Swapping side chains on a nanobody against a DUF3781 protein

The target is a bacterial DUF3781 domain-containing protein, with this sequence: MNQTEKSNCDLLNNLEKIHTTEMGVDRIRKNLRLDSGVSDVVDFCKKKISTAECKIYRQGKNWYCEVDGMKITVNAYSYTIITAHRM

The binder is a nanobody, numbered sequentially along its chain, and it starts as: EVQLVESGGGLVQAGGSLRLFCAASGLSFKYSYMAWLRQAPGKRREWVATIDGEGTAKYADSVKDRFTISRDNAKNTVSLQMNSLKPEDTAIYFCARTRGYLSPDNRPLVLYWGQGTQVTVSS

The two are predicted to dock like this:
């Protein structure tokens, strides 16, 4: 397993650690234009990251996860969703 | 550490049934794509079935309607119910944690493998 695959597996094997703040949830919902049908915004992000179509790469302290026209940024040390936005 | 441990393999007569189990640890099982692959002697490893985190399954044409993949998220287990077994199903069966669904014709994007369990179908 190369270093990139190992880093991506660190994220994919630890999705349960992903979290954010109440303000973070509100910001992600606004930025991604998620309607009220998405009750758990963090779970939504975890599911998107887990799909095969998600391109995952590490730059500096963050993983960047590109999927379905969205970019979800996760801090690799705290597993905090830093931002999510449409590309 | 990710560990995948298969069990339930053995010798069974043609037309019979067998159930395989895979115990998984060290991964985010709820969000994981899990798969079964098999390798017959002298052949390359082939995809059998994949199940996503929500329970949606896909199957290789050769096992469709005979095999059923399922998962238990509370127990972190994947199982493969194999019915109407044929001698051609004889192989080492591997549980795998994969990146998404697998094409029957392509090598699966496997992140982790189990050790395999032998299934032998006699005439």
């Amino acid at each position: 397993m190369n270093q990139t695959e190992k880093s991506n597996c660190d994220l994919l094997n630890n999705l349960e650690k992903i979290h954010t703040t109440e303000m973070g949830v509100d910001r992600i919902r606004k930025n991604l234009r998620l309607d009220s049908g998405v009750s758990d915004v963090v779970d939504f992000c975890k599911k998107k990251i887990s799909t095969a179509e998600c391109k995952i790469y590490r730059q500096g302290k963050n993983w960047y996860c590109e999927v379905d026209g969205m970019k979800i940024t996760v801090n690799a040390y705290s597993y905090t969703i830093i931002t999510a936005h449409r590309m | 550490e990710v560990q995948l441990v298969e069990s339930g393999g053995g010798l069974v007569q043609a037309g019979g049934s067998l159930r395989l189990f895979c115990a998984a640890s060290g991964l985010s099982f709820k969000y994981s794509y899990m798969a079964w692959l098999r390798q017959a002697p002298g052949k390359r490893r082939e995809w059998v079935a994949t199940i996503d985190g929500e329970g949606t399954a896909k199957y290789a044409d050769s096992v469709k309607d005979r095999f059923t993949i399922s998962r238990d998220n509370a127990k972190n287990t994947v199982s493969l119910q194999m019915n109407s077994l044929k001698p051609e199903d004889t192989a080492i069966y591997f549980c795998a944690r994969t990146r998404g669904y697998l094409s029957p014709d392509n090598r699966p994007l496997v992140l982790y493998w189990g050790q395999g369990t032998q299934v032998t179908v006699s005439s």

Every structure and binding change here comes from a computational model judging predicted interfaces, not from measurement.

Step 1 swaps the binder's Y31, in CDR1, for arginine. Under Y31R, interaction with the target is predicted to be strongly disfavoured. The tyrosine lies against the target's L15, K46 and K47 and hydrogen bonds to its D43, while the arginine variant cannot be placed reliably. Giving up a ring and putting a positive charge beside two lysines are both plausible costs. The starting design remains the incumbent, the best so far and the base for the next swap.

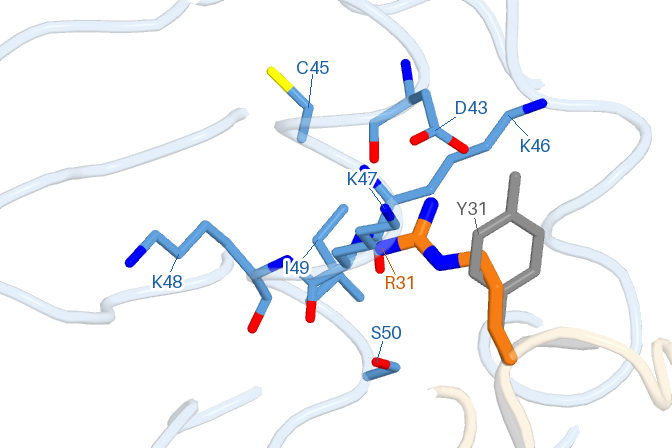
Y31R laid onto the earlier pose, with the old side chain in gray, the new one in orange and target residues including D43, K46 and K47 in blue. In every panel, a dashed line is a polar contact in that particular model; the text goes by what most predictions agree on, which may be fewer bonds.

Step 2 tries S28F, also in CDR1, and modelled binding rises. The serine hydrogen bonds to the target's E16 and to the backbone of N13, N14 and L15. Phenylalanine gives up those side-chain bonds, keeps the backbone-to-backbone bond with N13, and rests against L15, E16 and K46. Burying a broad nonpolar face probably outweighs the lost bonds, though contacts shift elsewhere too: the binder's Y33, for example, now meets the target's A52. S28F is carried forward.

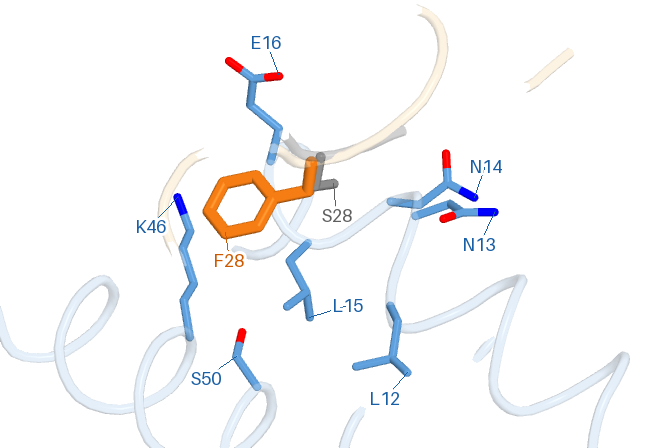
S28F with target residues including N13, L15, E16 and K46.

Step 3 models T98A in CDR3, and it appears to impair binding severely. The threonine has no lasting contact with the target, yet the variant has no dependable bound structure. Contacts don't explain this; the threonine may help shape the loop.

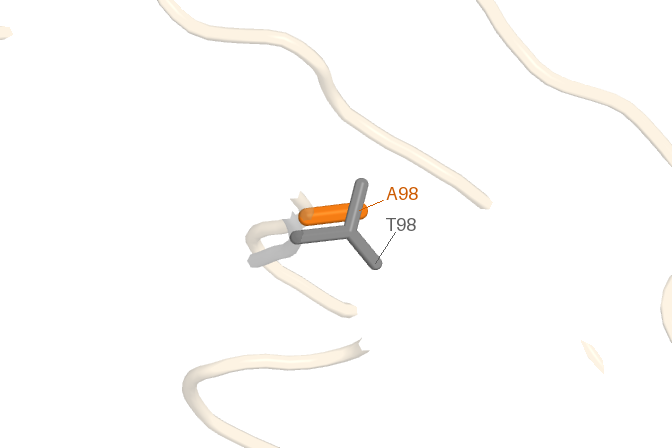
T98A, with no target residue near enough to draw.

In step 4, the predicted effect of L27F on binding, judged against the incumbent, is a large reduction. This CDR1 leucine only grazes the target's N13, and with phenylalanine the binding arrangement becomes uncertain. Perhaps the larger ring disturbs the loop that presents the binder's F28.

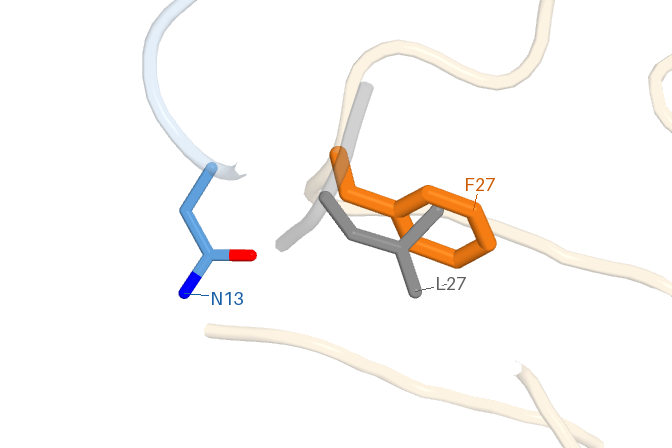
L27F beside the target's N13.

Step 5 is R99L in CDR3, and computed affinity is sharply reduced. The arginine lies along the target's L12 and A52 and hydrogen bonds to the backbone of S50, T51 and C54. Leucine's side chain is shorter and cannot donate hydrogen bonds, which may be why no convincing complex emerges.

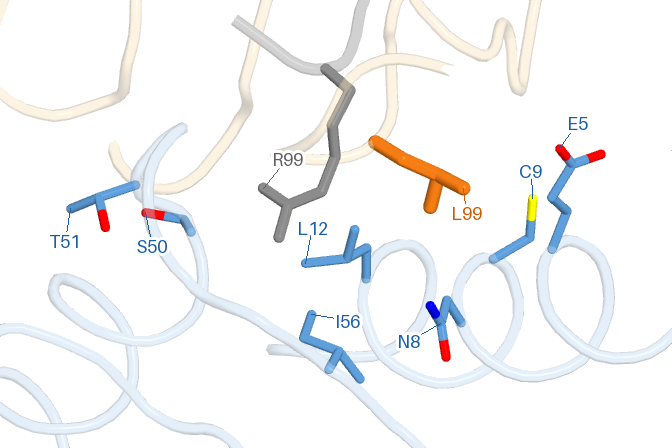
R99L with target residues including L12, S50 and T51.

Step 6 brings P108G, which according to the prediction makes the binder better at holding the target. Neither residue makes a steady contact from this CDR3 position, so the gain is presumably indirect. Proline restricts the backbone, and glycine may let the loop settle more comfortably. P108G joins S28F in the incumbent.

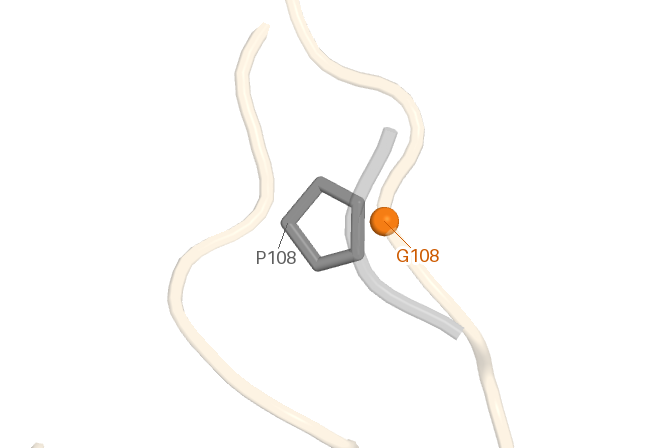
P108G, with no target residue within drawing range.

Step 7 pairs R97K with L109T in CDR3, and interaction is expected to be heavily disfavoured. The binder's R97 brushes the target's L12, whereas lysine brushes N13 instead. Position 109 only skims the target's E5 either way. Such faint contacts don't account for the loss, and the two swaps' effects cannot be separated.

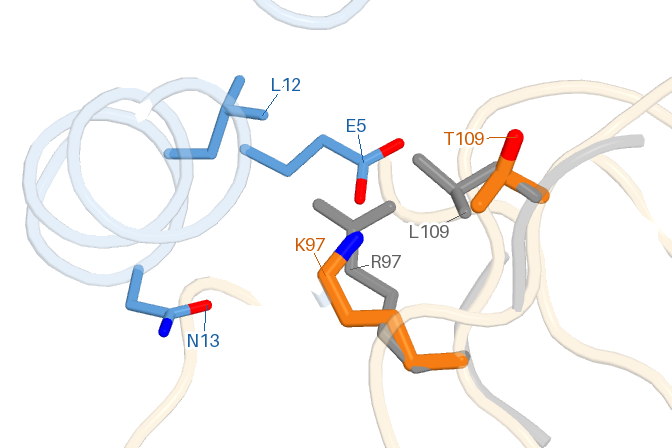
R97K and L109T with the target's E5, L12 and N13.

Step 8 tries R97Y alone, and binding drops steeply, per the model. Tyrosine makes only glancing contact with the target's L12 and N13, but the rest of the interface changes. The binder's F28 loses its backbone bond to target N13, and the binder's Y33 and E54 stop packing against target A52 and K47, respectively. R97 may therefore help seat the whole binder.

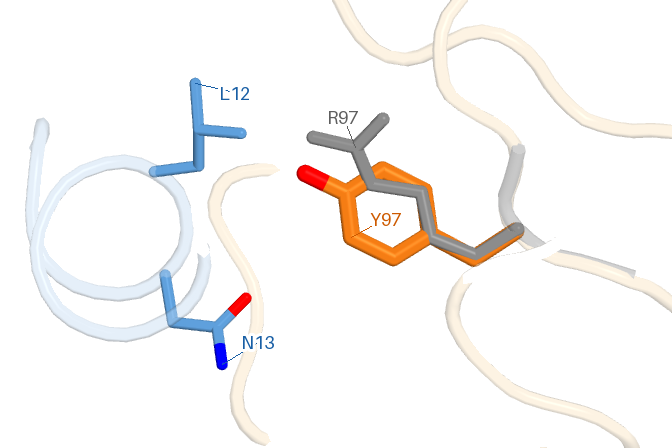
R97Y with the target's L12 and N13.

Step 9 models L109N with L111Y in CDR3, and the pair appears to leave binding about the same. Asparagine gives up a marginal touch on the target's E5, while tyrosine covers the target's C9 as the leucine does. Both positions seem tolerant, unless opposing effects cancel. Neither swap is kept.

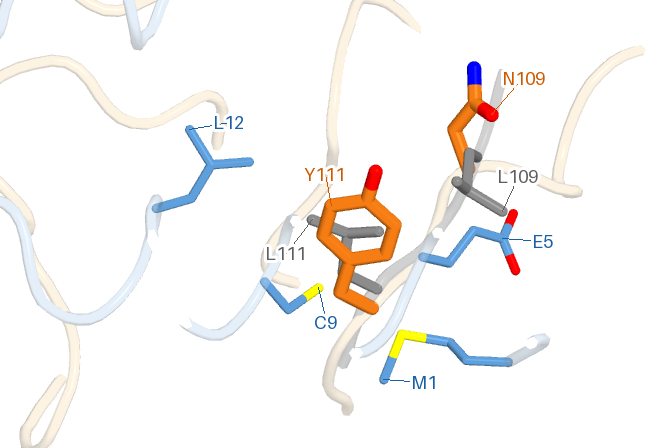
L109N and L111Y with the target's M1, E5, C9 and L12.

In step 10, the computed effect of Y31H with Y112T is a large reduction in binding. The binder's Y31 hydrogen bonds to target D43 and nestles against D43, K46, K47 and S50, while its Y112, in CDR3, hydrogen bonds to target N13. The variant has no trustworthy pose. Both replacements can form hydrogen bonds but may lack the reach, and either could be responsible.

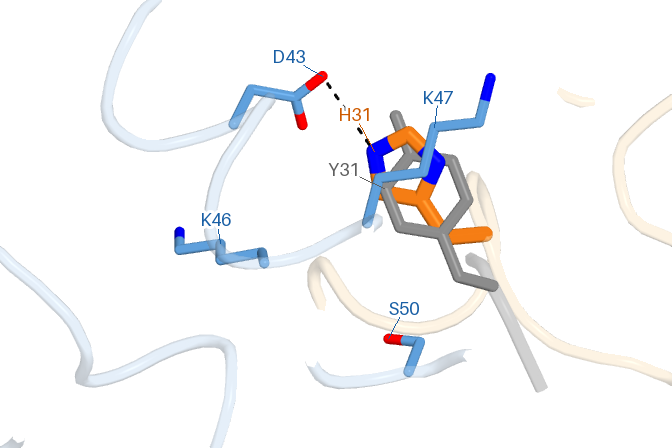
Y31H with the target's D43, K46, K47 and S50.

Step 11 combines R99K and G100L in CDR3, and predicted affinity is greatly reduced. The model cannot settle on a complex. Lysine keeps the charge but lacks the flat, branched group that lets arginine bond to several target backbone sites at once. Leucine also adds bulk where glycine just reaches the target's A52, so either swap could contribute.

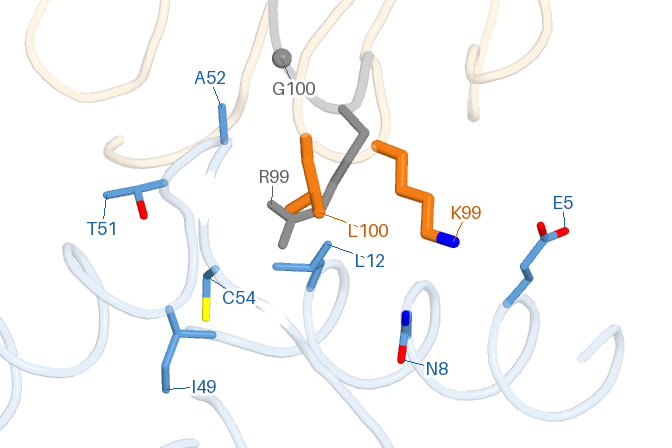
R99K and G100L with target residues including L12, T51, A52 and C54.

Step 12 puts L27F and Y33F together in CDR1, and according to the prediction the binder becomes much worse at holding the target. In the incumbent, L27 grazes target N13 and Y33 leans on target A52; the variant's placement is unclear. L27F fares badly alone in step 4, so this says little about removing the Y33 hydroxyl.

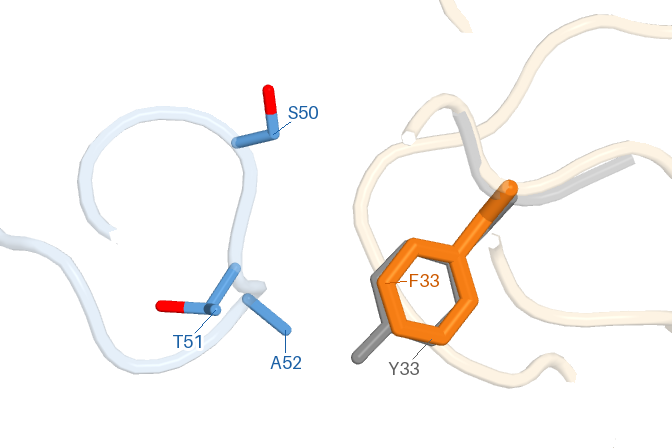
Y33F with the target's S50, T51 and A52.

Under Y31Q, in step 13, modelled interaction is strongly disfavoured. Glutamine could in principle hydrogen bond to the target's D43, but it has no ring to lay against K46, K47 and S50, and no reliable pose results. Since a neutral replacement suffers as arginine does, losing tyrosine's shape is a likelier common cause than charge.

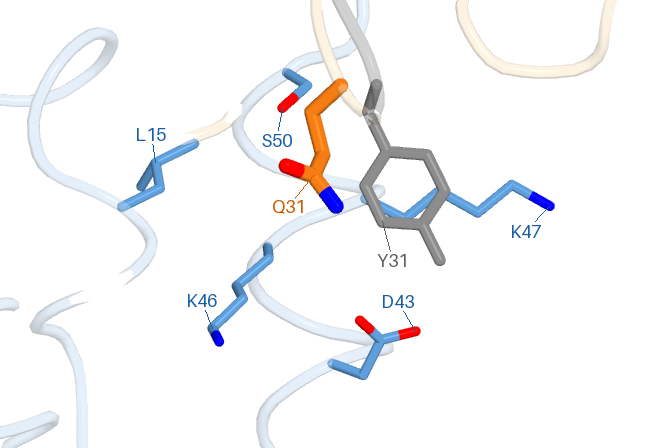
Y31Q laid onto the earlier pose, with the target's L15, D43, K46, K47 and S50.

Step 14 tries F28L, and predicted binding falls a long way. The ring spans the target's L15, E16 and K46, while the leucine variant finds no clear seat. Being hydrophobic is apparently not enough: leucine offers neither phenylalanine's flat face nor the side-chain hydrogen bonds that serine makes here.

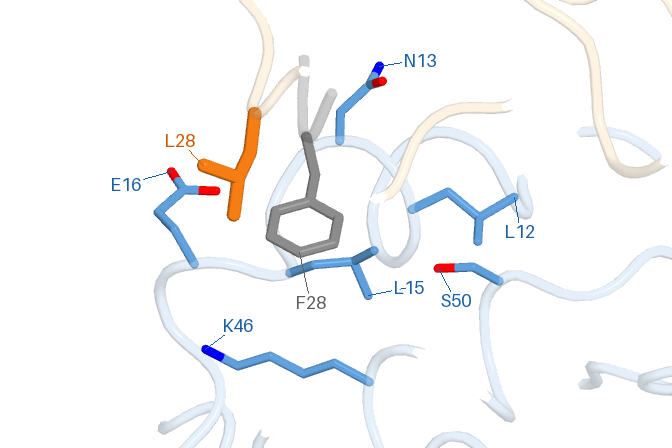
F28L with target residues including N13, L15, E16 and K46.

Step 15 models F28S with Y33F, and the combination appears to impair binding greatly. Serine regains its hydrogen bonds along the target's N13 to E16 but lacks the ring's contact with K46. The binder's F33 leaves target A52 and only skims S50 and T51, and its R99 loses the bond to the target's S50 backbone. Step 2 suggests that returning to serine explains some of the drop; the share due to Y33F is unknown.

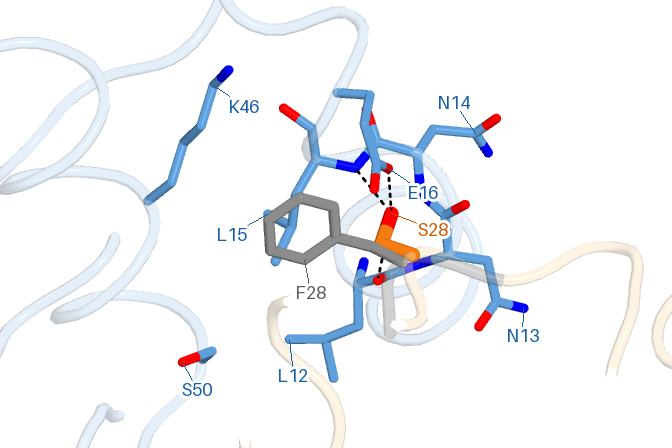
F28S with target residues including N13, N14, L15, E16 and K46.

In step 16, the predicted effect of S32A in CDR1 with R107L in CDR3 is an improvement in binding over the incumbent. Neither position holds a steady target contact before or after, so contacts offer no explanation. The less polar side chains may alter how the loops sit, but neither can be credited alone. Both swaps are kept.

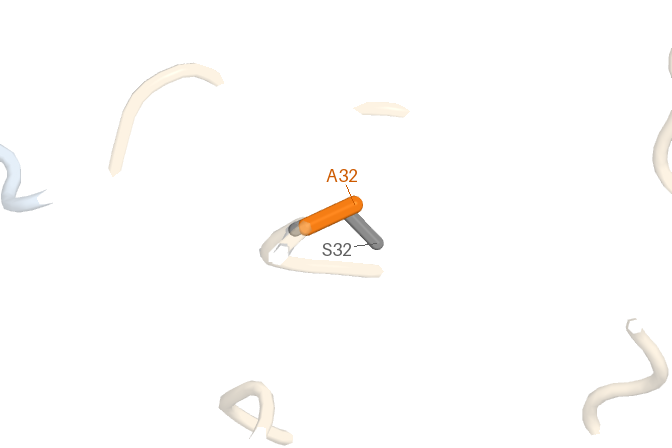
S32A, with no target residue close enough to show.

The best design of the series carries S28F, S32A, R107L and P108G, and its predicted binding ranks far above the start, with a confidently modelled interface. Its sequence is: EVQLVESGGGLVQAGGSLRLFCAASGLFFKYAYMAWLRQAPGKRREWVATIDGEGTAKYADSVKDRFTISRDNAKNTVSLQMNSLKPEDTAIYFCARTRGYLSPDNLGLVLYWGQGTQVTVSS

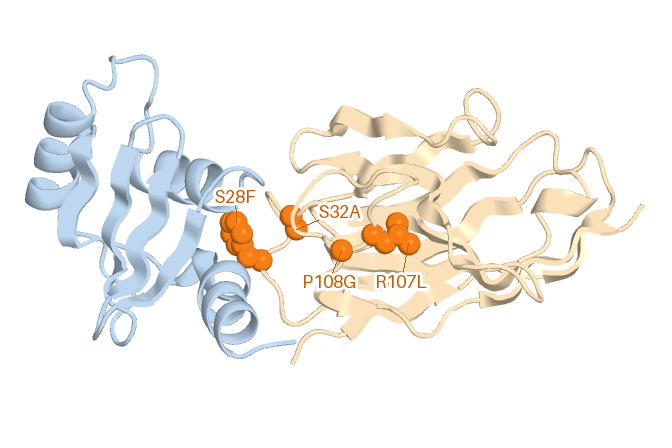
The whole final complex, with the target in pale blue, the binder in pale orange and side chains that differ from the start as orange spheres.

Against this target, the predictions favour two aromatic residues in CDR1 and an arginine in CDR3. The binder's F28 covers target N13, L15, E16 and K46 while bonding backbone to backbone with N13. Its Y31 supplies a ring for target K46, K47 and S50 and a hydrogen bond for D43. Its R99 lies on target L12 and bonds to the backbone of I49, S50, T51 and C54.

Around that core, the binder's K30 and E54 form salt bridges with target D43 and K47, respectively, though no step tests them. The binder's L111 and Y112 put bulky side chains on target C9, with Y112 also reaching M1 and hydrogen bonding to N13. Away from the contacts, the predictions prefer glycine to proline at binder position 108, and favour A32 and L107 as a pair.

They disfavour trading the binder's rings at 28 and 31 for the nonaromatic side chains tried, or its R99 for leucine. They also warn against treating lightly engaged neighbours as free to change: L27, R97 and T98 make little or no contact, yet L27F, R97Y and T98A each bring a large predicted loss.